# Designing a nanobody against MhqR

The target was the bacterial HTH-type transcriptional regulator MhqR.

Target sequence: MKPRWLTAEEQRTWRAYRDLSLLLEDTLDQQLRHDAGLSHLYYSVLVFLSEAPDRRLRMTDLAEQLKVARSRLTYVIGRMVGEGWVCREGNSGDKRGQLAVLTDVGMAVLENAAPGHAATVRATVFDRLTPEQVHAFGEACETILAGLTDPDGPITNPPWRR

Starting nanobody sequence: QWQLVESGGGLVQAGGSLRLSCTASGFSIFGFTLAWYRQTAGNEREWVAFIRLLGGKYYAKSVKGRFTISRDNAKNTVYLQMNSLKPEDTAVYYCATKEGFYSYPNPTHWGQGTPVTVSS

Modelled complex:
């Protein structure tokens, strides 16, 4: 059976999106490192914990939400504990039951970093788009994301996981 | 302007069930974390459950196994199904969301609350 290849327009759009995602991630990471001394991953940890109840999440849940390997999250949290931004709170049981807890210091770090980060997102993305483009972009992203989060969809059971 | 409106509260006997609804207007819930909190008189609001777009559903220990959070993006609504209710579940229930750190200071938006009374 022949695969259905991307059309010429679809191929151009896909390459633009892929390059956009790489360059935007790099730009946001560089901005945060320069302005706040944070990687984008560290910033994301602070955001997720700040939005969690009582500013804490199980390490397993945090890794799942960030889509990072458990070992990478353990390293990152260890570094952030060393800075005083996060602490660990033990539950009975193994390390996977431990909570990562956002400290008042970590919350202040997040609050100080957020305005410059938001300004960078605005400058690199939204200030460059018309209202119609923002709407169309949002619709496309939501449509694709709905597919990625459908438990019965092709993305949740892709060929490389068979 | 972002609004959250809860409904479905009321009086129920212990062991009973209620389904709370929270409908958003002024924004789409699609990309946001939605949470249920509850508050008893003289106490701070406490977390009950939350749901994220990309992931799971999370529950406070006191309600895990009895309460279920869900979302219907098409109706712009989040739900809390409360089963096996106990008198200690008596509270005003609030739904909440944050705007995100792209509109600093990232305020929390609260609904007005819906009271739930569980009689023994």
């Amino acid at each position: 059976m022949k695969p259905r290849w991307l059309t010429a327009e679809e191929q151009r759009t896909w390459r633009a999106y892929r390059d956009l995602s790489l360059l935007l991630e790099d730009t946001l990471d560089q901005q945060l490192r320069h302005d706040a001394g944070l990687s984008h991953l560290y910033y994301s940890v602070l955001v997720f914990l700040s939005e969690a109840p009582d500013r804490r999440l199980r390490m397993t849940d945090l890794a799942e939400q960030l889509k990072v390997a458990r070992s990478r999250l353990t390293y990152v949290i260890g570094r952030m504990v060393g800075e005083g931004w996060v602490c660990r709170e033990g539950n009975s049981g193994d390390k996977r039951g431990q909570l990562a807890v956002l400290t008042d210091v970590g919350m202040a770090v997040l609050e100080n970093a957020a305005p410059g980060h938001a300004a960078t997102v605005r400058a690199t993305v939204f200030d460059r788009l018309t209202p119609e483009q923002v709407h169309a972009f949002g619709e496309a992203c939501e449509t694709i994301l709905a597919g990625l989060t459908d438990p019965d969809g092709p993305i949740t059971n892709p060929p490389w996981r068979r | 302007q972002w609004q959250l409106v809860e409904s479905g509260g009321g009086l129920v006997q212990a062991g009973g069930s209620l389904r709370l609804s929270c409908t958003a207007s002024g924004f789409s819930i699609f990309g946001f974390t939605l949470a249920w909190y509850r508050q008893t008189a003289g106490n701070e609001r406490e977390w009950v459950a939350f749901i994220r777009l990309l992931g799971g559903k999370y529950y406070a220990k006191s309600v895990k196994g009895r309460f279920t959070i869900s979302r219907d993006n098409a109706k712009n609504t989040v739900y809390l199904q409360m089963n096996s209710l106990k008198p200690e579940d008596t509270a005003v229930y609030y739904c909440a969301t944050k705007e995100g750190f792209y509109s600093y200071p990232n305020p929390t938006h609260w609904g007005q609350g819906t009271p739930v009374t569980v009689s023994s």

All structures and effects described here came from comparing computed predictions, and none was measured.

## CDR1 and CDR2

The first variant carried L54->H in the binder's CDR2 (numbering is sequential along each chain). L54 only grazed target K67, L145 and T149. The predicted affinity conferred by L54->H roughly equaled that of the parent sequence, meaning the best design so far, which was therefore retained. The histidine just brushed target T149, so probably little was gained or lost.

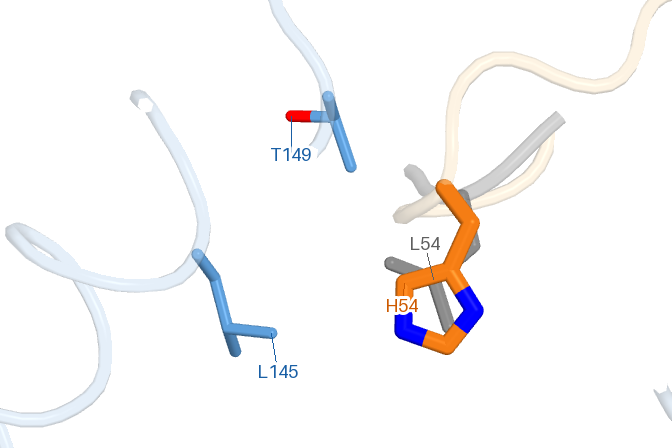
L54->H near target L145 and T149, with the old side chain in gray, the new one in orange and target residues in blue. Only one of the repeated predictions is pictured each time, with dashes for its possible hydrogen bonds; a bond that most other predictions lack is treated as absent in the text.

L34->M changed a CDR1 residue that had no stable contact with the target. When modeled, it appeared to enhance binding, and the variant became the parent sequence. M34 made no stable contact either, so the contacts did not explain the gain. An effect on the nanobody's own packing was one possibility.

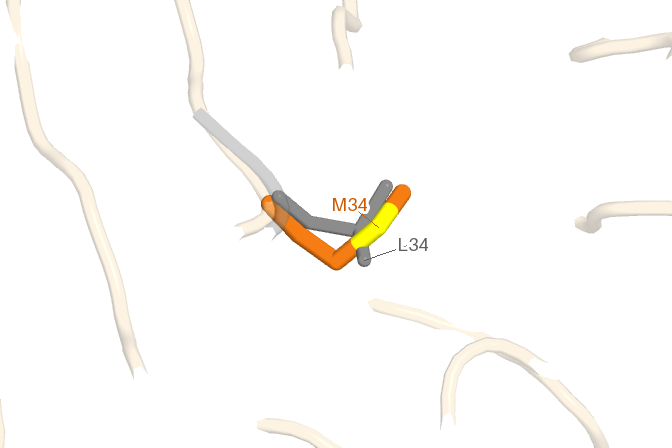
L34->M, with no target residue close enough to be drawn.

R52->L/Y58->D altered two CDR2 residues. R52 had formed a salt bridge with target E51, packed against F48 and Q65, and hydrogen-bonded to Q65. Binder Y58 had rested on target D61 and also hydrogen-bonded to Q65. With this pair of mutations, predicted binding improved, and both were carried forward.

L52 packed against target L57, D61 and Q65, while binder D58 formed a salt bridge with target R58. Elsewhere, binder Y37 met target P53, binder L54 met target Q65, and binder K57 made a backbone hydrogen bond to target R58, although binder F30 lost touch with target E142. Nonpolar packing and a new charge pair plausibly outweighed the polar contacts given up, but neither mutation could be credited alone.

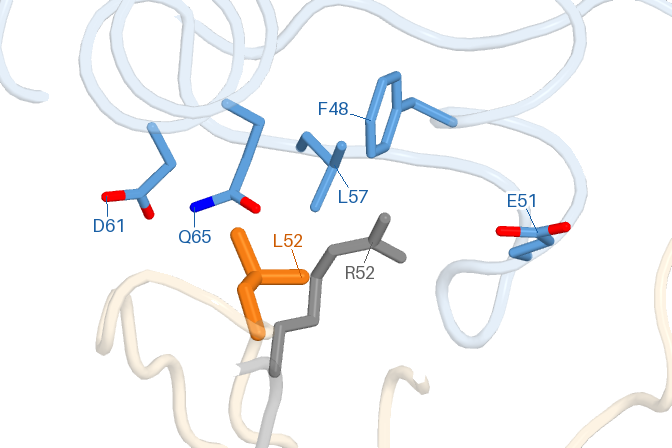
R52->L among target F48, E51, L57, D61 and Q65.

## The loops facing the target's C-terminal helices

Y102->R replaced a CDR3 tyrosine that lay against target H117 and A118. In the prediction, this variant performed far worse than the parent sequence and was dropped. It could not be placed reliably on the target, so no new contacts could be assigned. A flexible, charged side chain was probably a poor substitute for a flat ring resting on a helix.

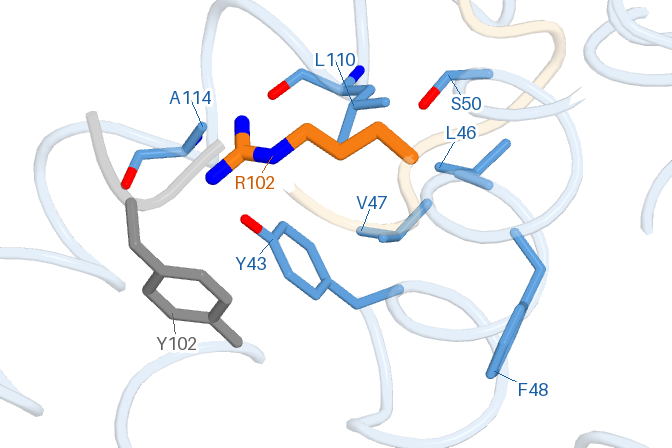
Y102->R laid onto the parent's pose, with target residues including Y43, V47, F48, L110 and A114.

G31->L added a side chain in CDR1, where glycine had made no lasting contact. Edited in this way, the binder was expected to bind more strongly, and L31 joined the parent sequence. The leucine packed against target E142, which also gained a hydrogen bond from binder S28 and renewed packing from binder F30. The backbone bond between binder K57 and target R58 was lost. Glutamate has a nonpolar stem that a leucine can cover, and replacing glycine may also have steadied the loop.

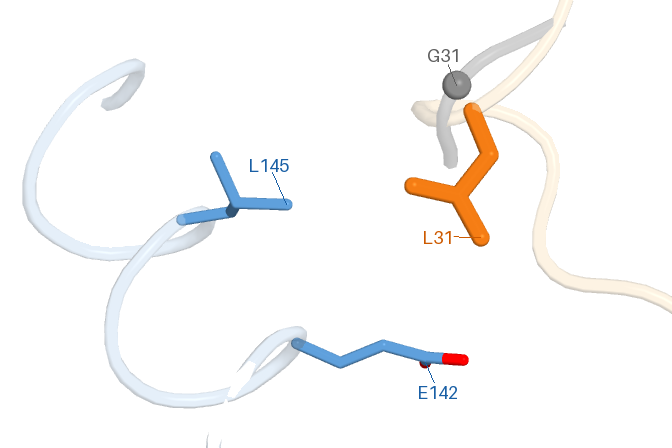
G31->L beside target E142 and L145.

F30->Y/Y102->I changed two aromatic residues: F30, which packed against target E142 and L145, and Y102, which lay on target H117 and A118. Per the model, binding moved sharply downward relative to the parent sequence, and neither mutation was kept. No dependable pose emerged. The added hydroxyl at 30, the missing ring at 102, or both could have been responsible.

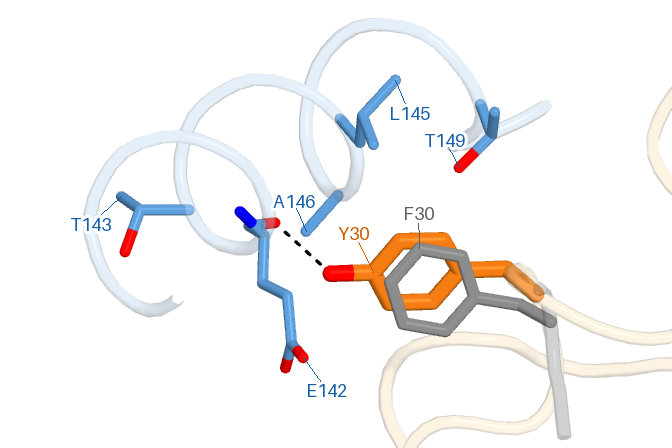
F30->Y with target E142, T143, L145, A146 and T149.

## Contacts of CDR2 and CDR3

L52->A shortened the binder leucine that touched target L57, D61 and Q65. The computed affinity trailed that of the parent sequence by a wide margin, so leucine stayed. Alanine scarcely reached target Q65. Binder L53 lost its backbone hydrogen bond to that residue, and binder W47 lost its packing and hydrogen bond with target D54, although binder Y102 gained a hydrogen bond to target H117. The leucine's bulk seemed both to fill space and to support neighboring contacts.

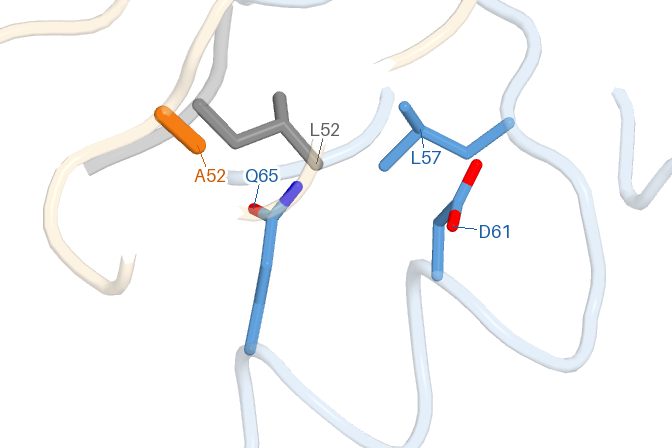
L52->A facing target L57, D61 and Q65.

Y102->N put a small amide in place of the ring that lay on target H117 and A118. As modeled, it appeared to impair binding severely, and it was set aside. N102 held no stable contact with the target. Binder W47 also lost its hydrogen bond to target D54, while binder K57 regained its backbone bond to target R58. Since both long arginine and short asparagine had fared badly here, the broad surface of the ring was probably what mattered.

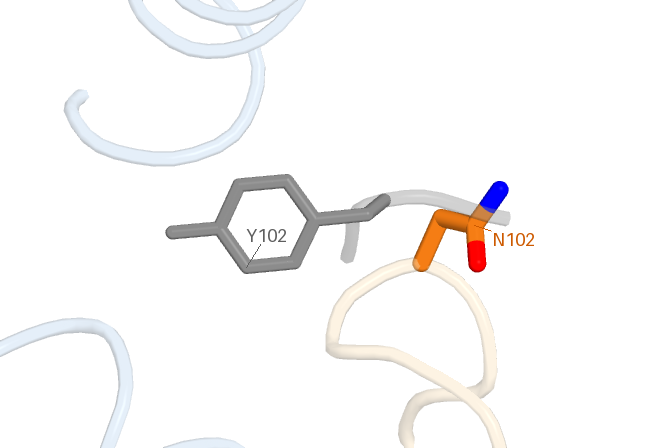
Y102->N with the old binder laid onto the new pose and no target residue near enough to be drawn.

L54->H/K57->H introduced two histidines into CDR2. By this stage L54 packed against target Q65 and made a backbone hydrogen bond to it, whereas binder K57 only skimmed target D61. Predicted binding was essentially unaffected, and the parent sequence stood. H54 packed against target D61, E64 and Q65 and hydrogen-bonded to the backbone of D61, which binder H57 merely brushed. The new contacts apparently did no more than replace the old ones.

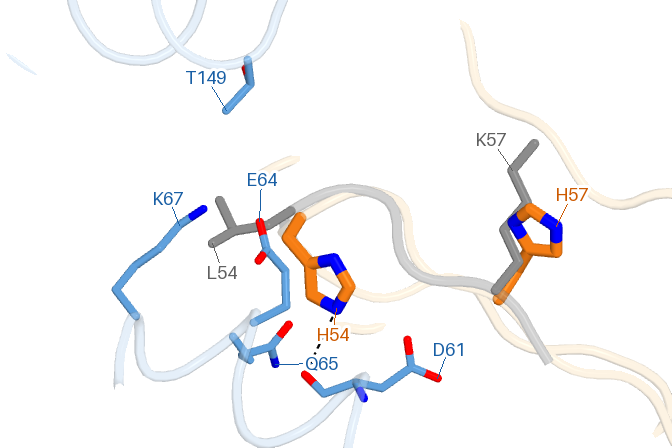
L54->H/K57->H with target D61, E64, Q65, K67 and T149.

## Around target L145 and Q65

F30->K placed a positive charge where the binder's phenyl ring had met target E142 and L145. Against the target, this variant was predicted to perform far worse than the parent sequence, and it was discarded. No trustworthy pose was found. Although lysine could in principle have paired with target E142, the result suggested that nonpolar packing was worth much more at this spot than a possible salt bridge.

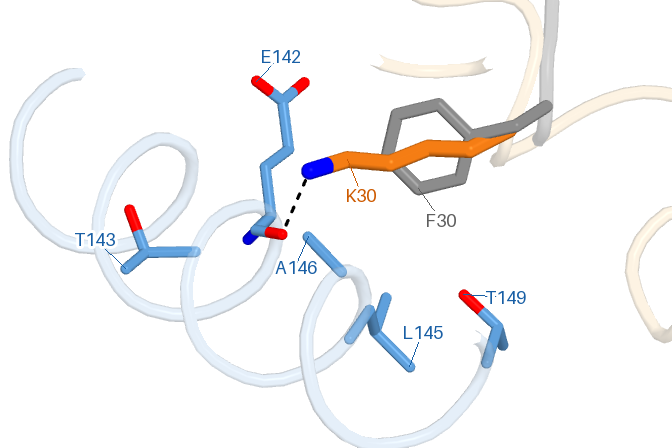
F30->K beside target E142, T143, L145, A146 and T149.

F30->M/L52->D replaced both the ring on target E142 and L145 and the leucine on target L57, D61 and Q65. With these mutations, the nanobody was expected to bind much less strongly, and neither was adopted. Its position on the target was left uncertain. An aspartate near target L57 and D61 might have combined poor packing with charge repulsion, but its effect could not be separated from that of the methionine.

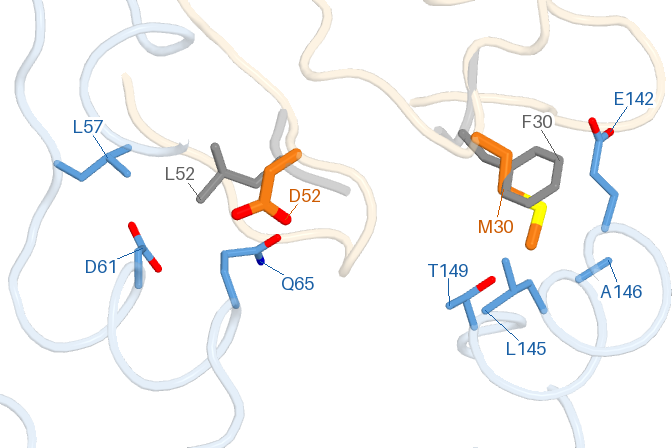
F30->M/L52->D laid onto the parent's pose, with target residues including L57, D61, Q65, E142 and L145.

L54->D/D58->F moved a negative charge along CDR2. L54 had packed and made a backbone hydrogen bond with target Q65, while binder D58 had packed and formed a salt bridge with target R58, close to the like charge of target D61. Per the model, binding fell far below that of the parent sequence, which was retained.

The pose shifted. Binder D54 hardly reached target Q65, binder F58 rested on target D61, and binder L53 lost its backbone bond to Q65. Losing the salt bridge was one likely cause, and bringing an acid near target D61 and E64 was another.

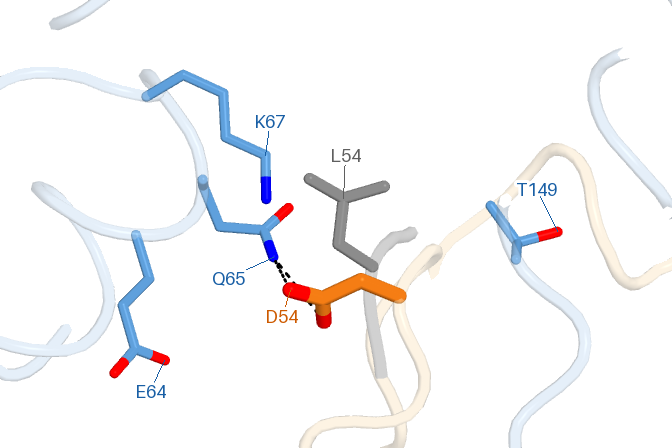
L54->D near target E64, Q65, K67 and T149.

L54->K put a positive side chain in place of the same leucine on target Q65. The predicted affinity about matched that of the parent sequence, so leucine remained. K54 packed against target E64, Q65 and K67, kept the backbone hydrogen bond to Q65 and added a bond to that residue's backbone. As with histidine, extra contacts brought no clear benefit, perhaps because polar groups here were served about as well by water.

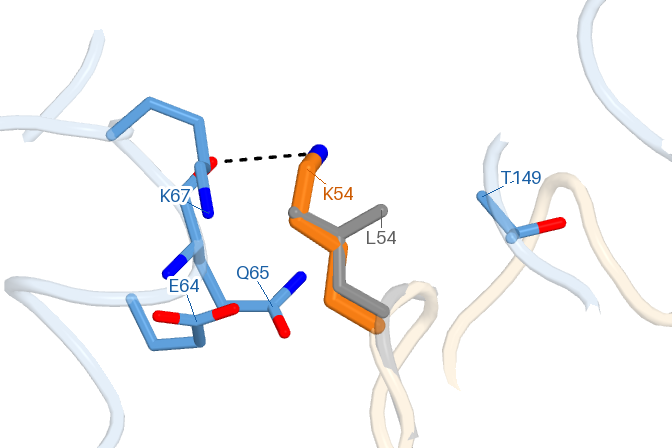
L54->K with target E64, Q65, K67 and T149.

## Around target L110 and P53

G100->K/F101->W enlarged two adjacent CDR3 residues. G100 had lightly touched target E51, and binder F101 had nestled against target M107, L110, E111 and A114. When modeled, the pair appeared to impair binding greatly, and it was not kept. The variant had no reliable pose. Tryptophan may have been too large for this mostly nonpolar patch, or the loop may have needed glycine's small size and flexibility.

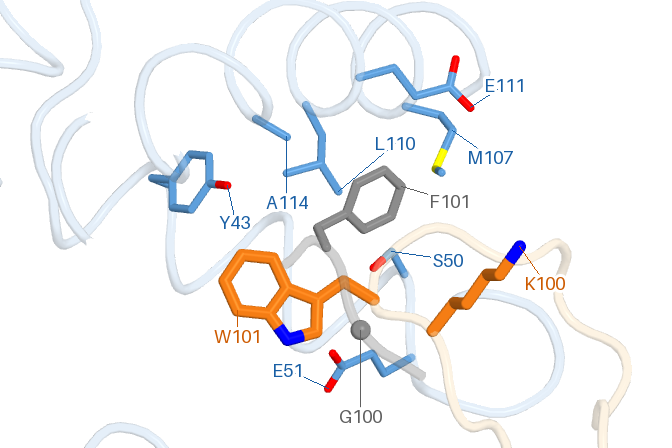
G100->K/F101->W with target residues including E51, M107, L110, E111 and A114.

L54->W/F101->S enlarged the binder residue on target Q65 and shrank the one on target M107, L110, E111 and A114. Predicted binding suffered heavily, and the parent sequence was unchanged. Again the binder could not be placed with confidence. Loss of the F101 ring was a plausible cause, since position 54 had accepted histidine and lysine, but tryptophan there was never tested alone.

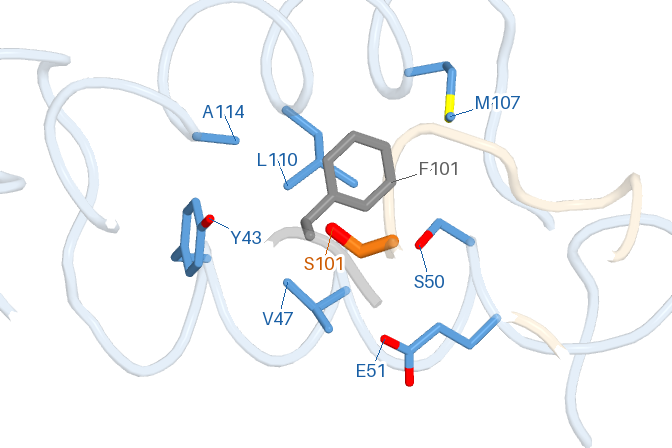
F101->S laid onto the parent's pose, with target residues including Y43, V47, M107, L110 and A114.

F50->I exchanged a CDR2 ring that packed against target P53 and L57 for a branched aliphatic side chain. In the prediction, this variant performed worse than the parent sequence and was not adopted. I50 touched target A52 and P53 but no longer L57. Binder W47 lost its packing and hydrogen bond with target D54, although binder L54 gained contact with target K67. Hydrophobicity alone seemed insufficient without the reach of the ring.

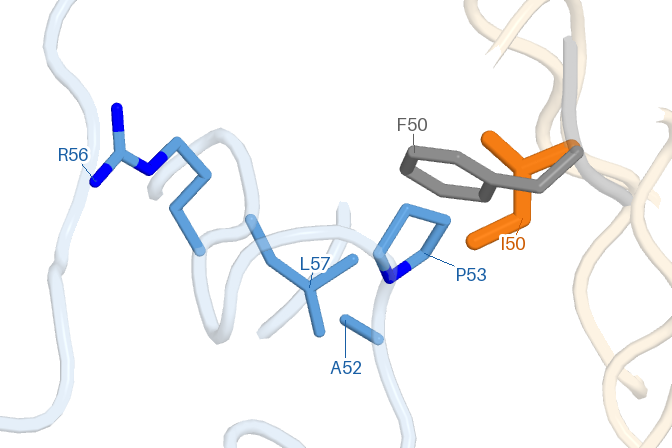
F50->I among target A52, P53, R56 and L57.

## The interface as a whole

The best design carried G31->L/L34->M/R52->L/Y58->D. It was predicted to bind far better than the starting nanobody, and its interface was modeled with confidence.

Final sequence: QWQLVESGGGLVQAGGSLRLSCTASGFSIFLFTMAWYRQTAGNEREWVAFILLLGGKDYAKSVKGRFTISRDNAKNTVYLQMNSLKPEDTAVYYCATKEGFYSYPNPTHWGQGTPVTVSS

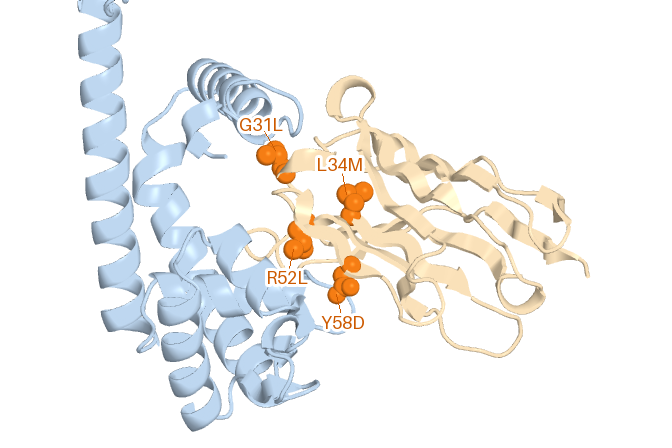
The whole final complex, with the target in pale blue, the binder in pale orange and the side chains that differ from the start as orange spheres.

The predictions favored well-fitted nonpolar and aromatic side chains on three parts of MhqR. On the helix bearing target E142 and L145, they favored binder F30 and L31, supported by a hydrogen bond from S28. In CDR3, they favored keeping F101 against target M107, L110, E111 and A114, and Y102 against target H117 and A118. Along the target stretch from P53 to Q65, they favored an aromatic ring at binder position 50 and leucine at 52, together with an aspartate at 58 that paired with target R58. Binder W47 and backbone hydrogen bonds from L53 and L54 completed that patch. Methionine was preferred at binder position 34 despite making no stable contact.

The clearest changes to avoid in the binder, according to the predictions, were lysine at 30, isoleucine at 50, alanine at 52, and arginine or asparagine at 102. Replacing G100, F101 or D58 also looked risky, although that evidence came only from paired mutations. Position 54 accepted histidine or lysine with little change in predicted binding, which made it the best-supported place for variation.